User: What is the target?

Expert: It is the ribosome-associated translation inhibitor RaiA from a Candidatus Woesearchaeota archaeon, or possibly one domain of it. The site is mostly strands and adjoining loops, mixing hydrophobic, polar and positively charged side chains.

User: The binder is a 93-residue minibinder, and these are the sequences.

Target: MEPIQITGIKDLDEMEIESVNRLANRYYSKIQREIKNITSLTVHIKSYEKQGREKKYSVHVKVIAPTRIFVSTKTSDWDLEKALHKSFRDVIREMQHSLHTDDQHKKGR

Starting binder: QFDFNLGLNFDDDPDGNEDQFAVLMEGLPEEIIIQIIRYYGITDRQIRNAIRYARSDAREIRRRGLPNSRQVVRDYRALIRVLRRELRRRRAQ

Predicted starting complex, target first:
Amino acid sequence: MEPIQITGIKDLDEMEIESVNRLANRYYSKIQREIKNITSLTVHIKSYEKQGREKKYSVHVKVIAPTRIFVSTKTSDWDLEKALHKSFRDVIREMQHSLHTDDQHKKGR
Amino acid sequence: QFDFNLGLNFDDDPDGNEDQFAVLMEGLPEEIIIQIIRYYGITDRQIRNAIRYARSDAREIRRRGLPNSRQVVRDYRALIRVLRRELRRRRAQ
Repeated sequence: MEPIQITGIKDLDEMEIESVNRLANRYYSKIQREIKNITSLTVHIKSYEKQGREKKYSVHVKVIAPTRIFVSTKTSDWDLEKALHKSFRDVIREMQHSLHTDDQHKKGR
Repeated sequence: QFDFNLGLNFDDDPDGNEDQFAVLMEGLPEEIIIQIIRYYGITDRQIRNAIRYARSDAREIRRRGLPNSRQVVRDYRALIRVLRRELRRRRAQ
């Protein structure tokens, strides 16, 4: 079983949770290509109503590996799936940047 | 050793960030949780708010019974223990 965790679910219905599960599993494969031995992938959702709209979603993603934590904390959208895509892309970009910097440091030694 | 420089900024906003802090620390070793608390200067109020959120979220996650929910609940409980110990440590100073 993939170590995918969903948190902040009290405001989510079952269809929303299913969307989170589906996209998290899809992106997990991409995240595994960036780093091995992932301990967990956590997807956190916070939803709130604003100005007569149904819901706006704030999505955070956390990837834990043995010596690294990667997070995305600044993505939101009125469409849950768009917010999820933004958050996963953001954390993958952060992972790629961090690991590229590590490779340059090792090379420079 | 964990890289603590996550580019995060936690405001001391009593209504704003208890969920983000709790979720960040969930699943981390105690040593790393304490180092995050010190690195970001987390206040007593933020710690209490994170405990409250972690208890509430763990209860809902258990109720829903999603895959991996047992592990999340265990990790929230471990976090709460660490956070309560840190509050006790601060009161002793």

How do they meet?

Expert: The binder's first helix lies against target His44, Lys46 and Lys62. Its third helix and following loop cover the region around target Ile9, while its opening loop runs past target Ile69 and Thr73. Every structure here, and every gain, loss or tie, is computed rather than measured. Each step is compared with the parent sequence, the best design so far.

User: Is predicted binding impaired by Glu26→Lys?

Expert: Not at all; it's enhanced, and this becomes the parent sequence. The binder's loop glutamate forms a salt bridge with target Lys62. Lysine puts a like charge there instead, but keeps the backbone hydrogen bond to Lys62 and adds hydrogen bonds to target Gln5 and Thr42. Binder Asp75 also bonds to Gln5, while binder Glu60 slips off target Ile9. The new polar network seemingly outweighs the repulsion.

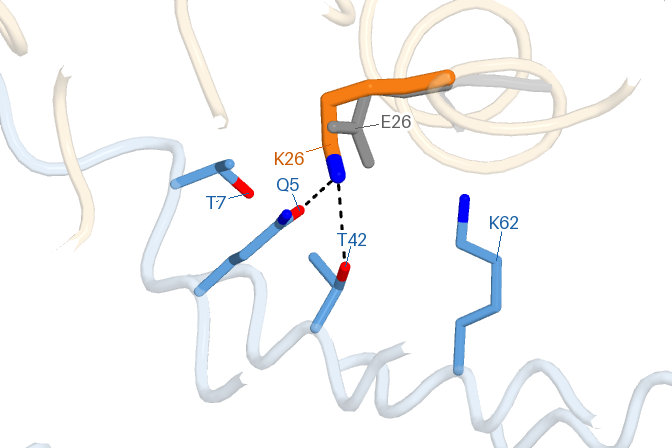
Glu26→Lys, with the old side chain gray, the new one orange, and target Gln5, Thr7, Thr42 and Lys62 blue. Dashes in these pictures mark polar contacts in a single prediction; a bond that most other predictions lack is treated as absent in the text.

User: Would you expect Leu6→Phe/Asp19→Gly to help the binder engage the target?

Expert: No, it should hinder engagement, so the parent sequence stays. Either residue at loop position 6 rests against target Val71. In the first helix, glycine gives up Asp19's hydrogen bond to target His44 and salt bridge to target Lys46, and may loosen the helix too. That is the likelier cause, though the substitutions aren't separated.

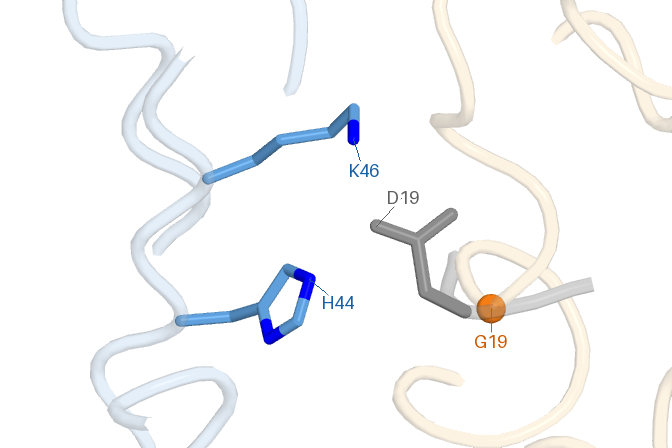
Asp19→Gly beside target His44 and Lys46.

User: Is the Leu66→Ile variant predicted to bind less well than the parent sequence?

Expert: No, about as well, and it isn't kept. The binder's loop leucine nestles against target Ile9 and Ile17, and isoleucine also reaches target Ile6. This hydrophobic patch appears to accept either shape.

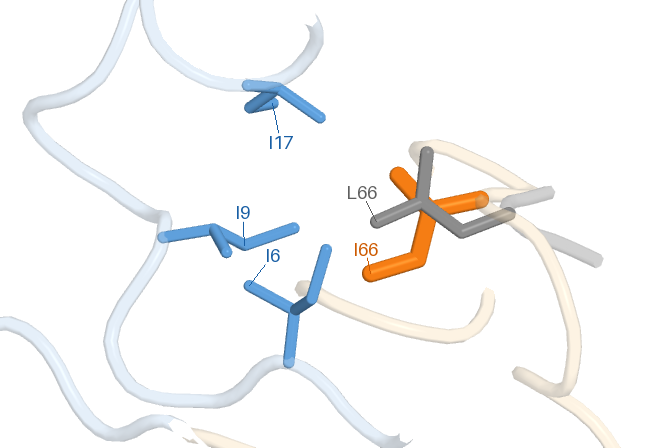
Leu66→Ile among target Ile6, Ile9 and Ile17.

User: Would Tyr76→Pro be a step backward?

Expert: Yes, predicted binding worsens sharply, and it is dropped. Tyr76, in the binder's fourth helix, leans on target Thr7. With proline, no reliable bound arrangement emerges. Proline lacks the amide hydrogen that helical bonding needs, so a disrupted helix is a plausible cause.

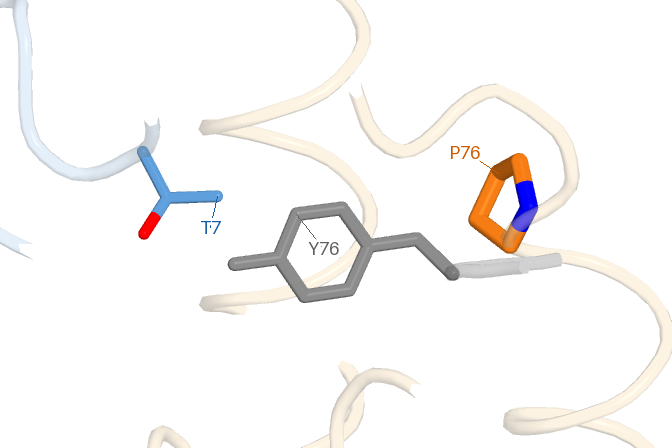
Tyr76→Pro near target Thr7, with the variant overlaid on the earlier design's pose.

User: Does Leu24→Ile weaken or strengthen modelled binding?

Expert: Neither; it's steady, and leucine stays. This first-helix residue bonds to target Lys62 through its backbone, which isoleucine does equally. An added hydrophobic contact with target Val71 brings no clear benefit.

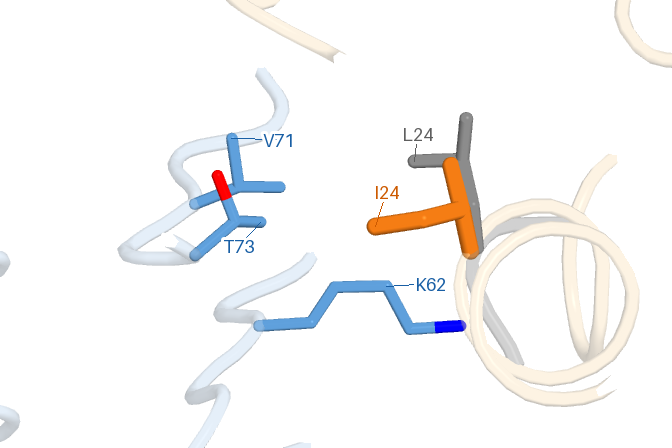
Leu24→Ile with target Lys62, Val71 and Thr73.

User: Classify the predicted effect of Asn9→Asp on affinity: enhancing, neutral or detrimental?

Expert: Neutral, so it isn't adopted. Neither side chain at this binder loop position holds a lasting contact with the target, so the new charge presumably has no partner.

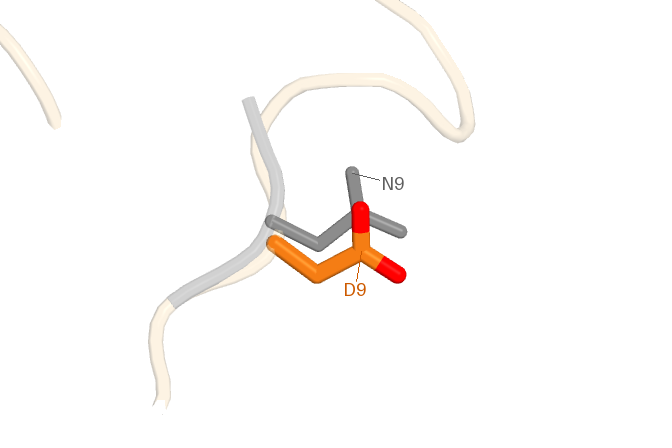
Asn9→Asp, with no target residue near enough to draw.

User: Is modelled binding impaired by Phe2→Tyr?

Expert: No, it's preserved, and the parent sequence stands. Near the binder's N-terminus, phenylalanine touches target Ile69. Tyrosine keeps that contact, extends to target Thr67 and Arg68, and hydrogen-bonds to the backbone of target Ala65. The new bond may merely repay the cost of taking a hydroxyl out of water.

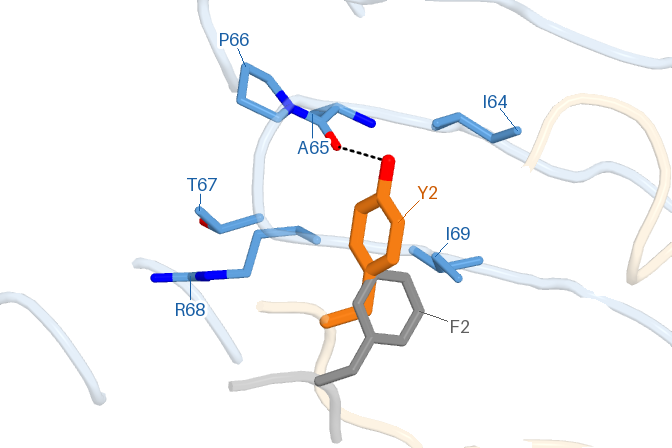
Phe2→Tyr beside the target stretch from Ile64 to Ile69.

User: Would you expect Glu60→Asp to help?

Expert: No, predicted engagement seems unaffected, so glutamate remains. From the binder's third helix it lies against target Lys10, whereas the shorter aspartate only grazes target Ile9 and Lys10. That contact probably contributes little.

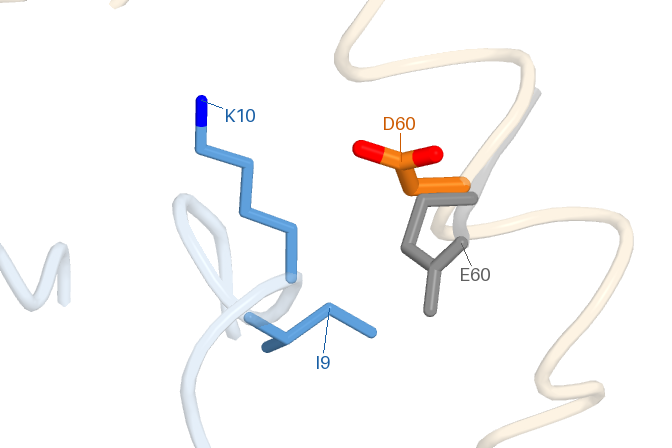
Glu60→Asp near target Ile9 and Lys10.

User: Is Arg64→Phe predicted to bind less well than the parent sequence?

Expert: No, about equally well, and it isn't carried forward. Arginine, also in the third helix, touches target Ile9 and hydrogen-bonds to the backbone of target Ile9 and Leu12. Phenylalanine cannot make those bonds, but settles against target Ile9, Glu14 and Ile17, while binder Leu66 shifts from target Ile9 to Ile6. It looks like an even trade of polar bonds for packing.

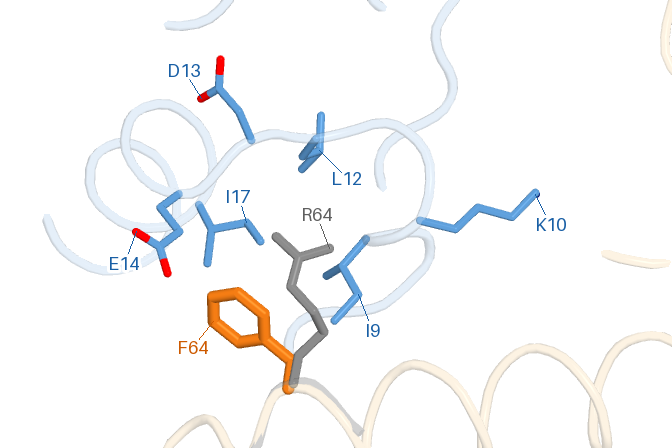
Arg64→Phe with target Ile9, Lys10, Leu12, Asp13, Glu14 and Ile17.

User: Would Leu8→Tyr/Val23→Leu set the binder back?

Expert: Yes, predicted binding falls steeply, and the pair is discarded. Loop residue 8 still meets target Thr73. In the first helix, Leu23 keeps valine's contacts with target His44 and Lys62 and spreads to target Thr42 and His60. Binder Leu6 gains target Ile69, but binder Gly16, Asp19 and Leu28 lose contacts with target Lys46, His44 and Ile69, respectively. Extra bulk may displace the helix, though either substitution could be responsible.

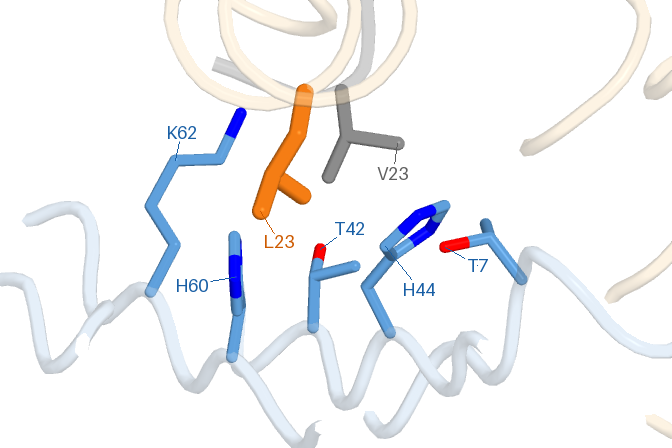
Val23→Leu among target Thr7, Thr42, His44, His60 and Lys62.

User: Does Leu8→Lys weaken or strengthen predicted binding?

Expert: Neither; it holds level and isn't kept. Lysine gives up leucine's contact with target Thr73, and binder Asn9 hydrogen-bonds there instead, perhaps compensating. Binder Gly16's bond to target Lys46 and Asp19's packing against target His44 vanish here too, so those losses alone don't explain the previous drop.

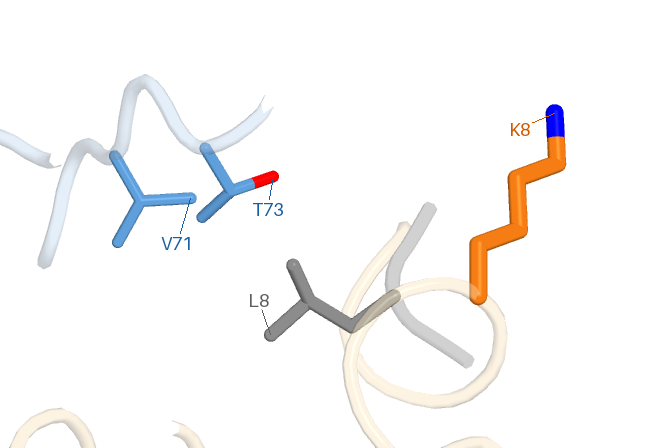
Leu8→Lys near target Val71 and Thr73.

User: How would you classify Asp75→Pro for predicted affinity?

Expert: Strongly detrimental, so it is set aside. Aspartate, in the fourth helix, hydrogen-bonds to target Gln5, while proline makes no persistent contact. Binder Lys26 also loses its bond to target Thr42, and binder Asp19 its packing against target Lys46. Such scattered losses suggest that a distorted helix alters the wider fit.

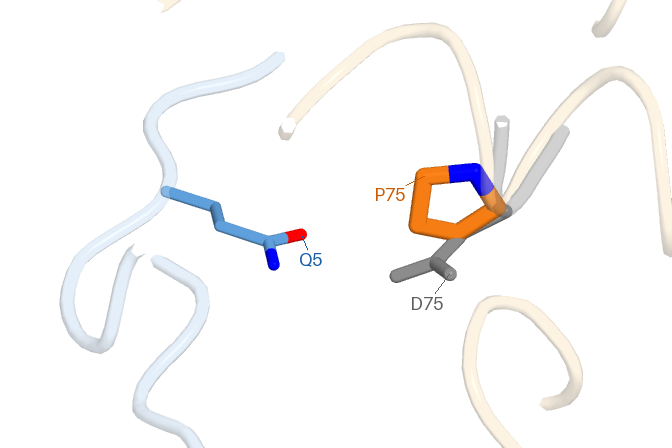
Asp75→Pro beside target Gln5.

User: Is predicted binding impaired by Asp19→Arg/Leu24→Met?

Expert: Yes, severely, and the parent sequence is unchanged. Arginine still touches target His44 but loses the hydrogen bond, and replaces the salt bridge to target Lys46 with an unsuitable positive charge. Met24 keeps its backbone bond and lies against target Lys62 and Val71. Other binder contacts with target Gly8, Lys46 and Thr73 disappear. Charge reversal is the natural suspect, but methionine may share the blame.

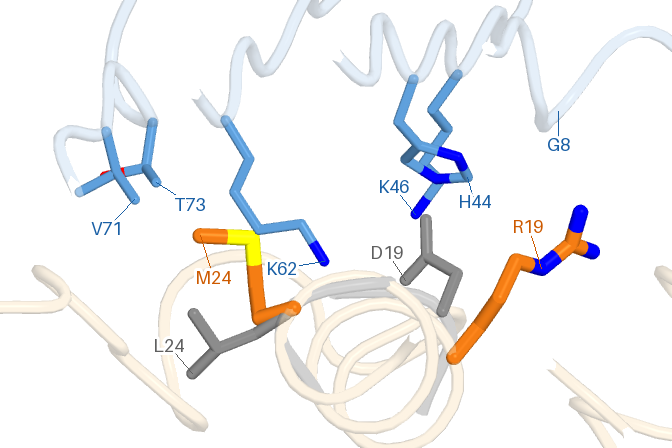
Asp19→Arg/Leu24→Met with target Gly8, His44, Lys46, Lys62, Val71 and Thr73.

User: Would you expect Asp75→Ser to help engagement?

Expert: No, it should hinder it, though less than proline does, and aspartate stays. The shorter serine only brushes target Gln5. Since serine is far less disruptive to a helix, this suggests that aspartate's hydrogen bond matters in its own right.

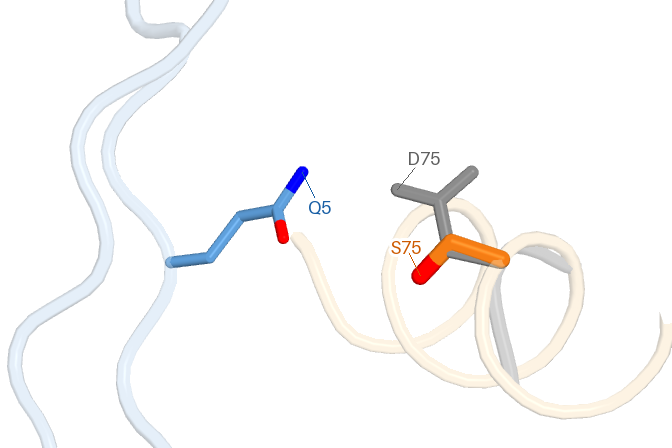
Asp75→Ser beside target Gln5.

User: Is Leu28→Glu/Leu66→Met predicted to bind less well than the parent sequence?

Expert: Yes, far less well, and it goes no further. Both binder loop leucines cover hydrophobic surfaces: Leu28 meets target Ile64 and Ile69, and Leu66 meets target Ile9 and Ile17. The variant yields no dependable complex, so its contacts are unknown. A carboxylate among isoleucines seems the harsher change, but neither substitution is tested alone.

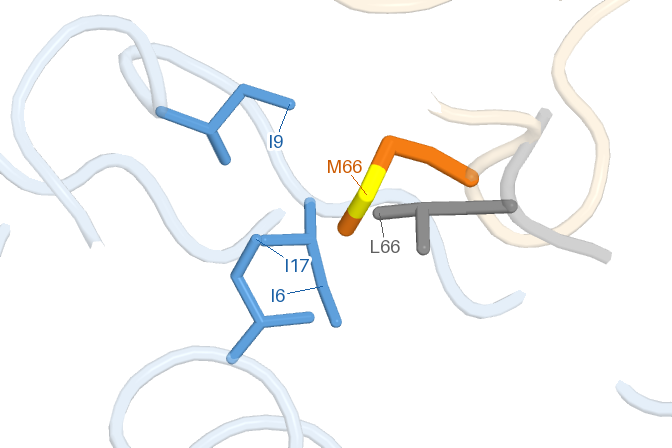
Leu66→Met with target Ile6, Ile9 and Ile17.

User: Would Leu8→His/Gly16→Glu be a step backward?

Expert: No, a predicted step forward, and it becomes the parent sequence. Both loop residues end up with only glancing contacts: His8 leaves target Thr73 for Lys74, and Glu16 stays near target Lys46 without glycine's backbone bond. Elsewhere, binder Phe2 gains target Pro66, binder Asp3 pairs backbone to backbone with target Ile69, and binder Asn9 bonds to Thr73. The benefit may come from a better-seated opening loop, but cannot be assigned to either substitution.

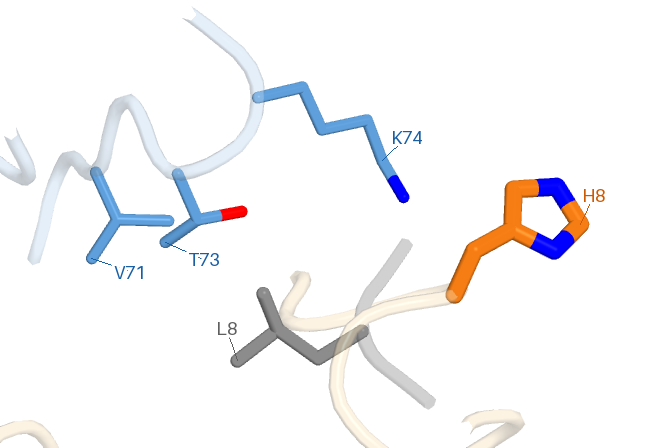
Leu8→His near target Val71, Thr73 and Lys74.

User: Does Asp3→Gly/Leu24→Met weaken or strengthen modelled binding?

Expert: It weakens it, so neither is kept. Binder Asp3 makes backbone bonds with target Thr67 and Ile69, whereas glycine only skims target Ile69 and Phe70. Met24 matches leucine's contacts with target Lys62 and Val71. Binder Phe4 and Glu60 gain some packing, but binder Leu6 leaves Val71. Glycine's flexibility may undo the backbone pairing, although methionine isn't cleared.

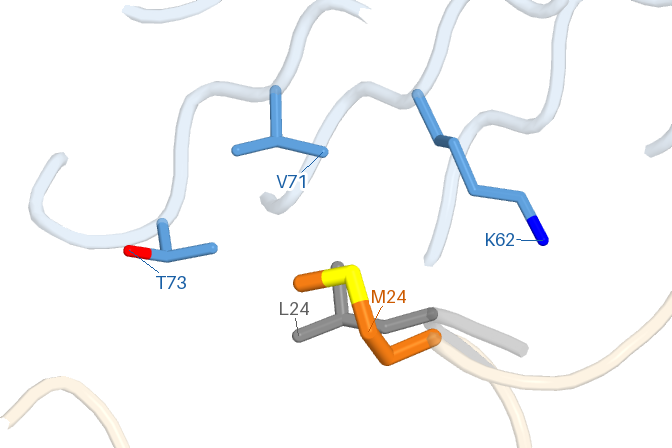
Leu24→Met with target Lys62, Val71 and Thr73.

User: Is the predicted effect of His8→Lys/Val23→Leu enhancing, neutral or detrimental?

Expert: Strongly detrimental, and the parent sequence stands. Lys8, like histidine, hardly reaches target Lys74, and Leu23 retains valine's contacts with target His44 and Lys62. However, binder Asn9 loses target Thr73, and binder Asp19 no longer packs against His44. Lysine is tolerated at position 8 in the earlier parent sequence, while both Leu23 variants fare badly, so suspicion falls on leucine, without proof.

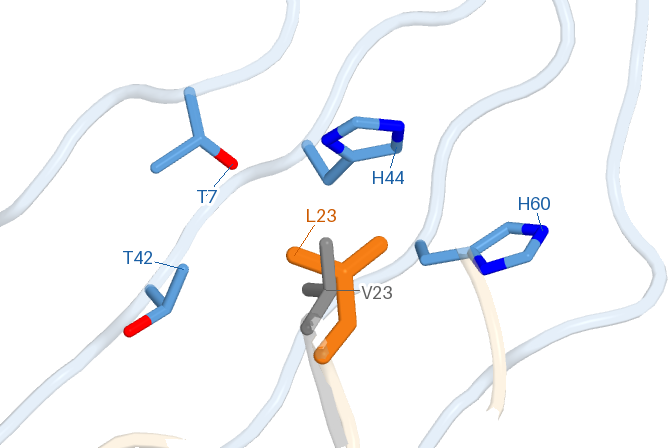
Val23→Leu among target Thr7, Thr42, His44 and His60.

User: Which design is best overall?

Expert: The one carrying Leu8→His/Gly16→Glu/Glu26→Lys. It is predicted to bind far better than the starting design, with a confidently modelled interface.

Its sequence is: QFDFNLGHNFDDDPDENEDQFAVLMKGLPEEIIIQIIRYYGITDRQIRNAIRYARSDAREIRRRGLPNSRQVVRDYRALIRVLRRELRRRRAQ

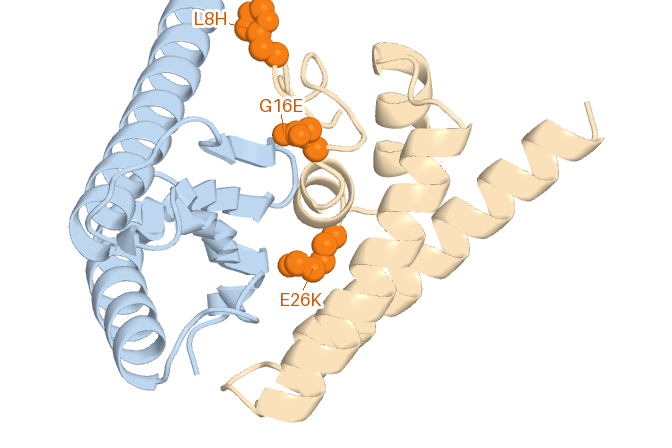
The whole final complex, with the target pale blue, the binder pale orange, and side chains that differ from the start as orange spheres.

User: What does this target want from a binder?

Expert: The predictions favor a polar network around target Gln5 and Thr42, supplied by lysine at binder position 26 and aspartate at 75. With less certainty, since the evidence comes from paired substitutions, they favor an acid at binder 19 facing target His44 and Lys46, a compact valine at 23, and a hydrophobic residue at 28 against target Ile64 and Ile69. They also favor an opening loop seated so that binder Asp3 pairs with the target backbone and Asn9 reaches target Thr73, as seen with His8 and Glu16 together.

There is more freedom elsewhere in the binder: either aromatic ring tried at 2, leucine or isoleucine at 24 and 66, either acid at 60, and arginine or phenylalanine at 64. The predictions argue against proline in the fourth helix or serine at 75, and more tentatively against glycine at 3 or 19, positive charge at 19, extra bulk at 23 and an acid at 28. Additional contacts alone do not reliably improve predicted binding.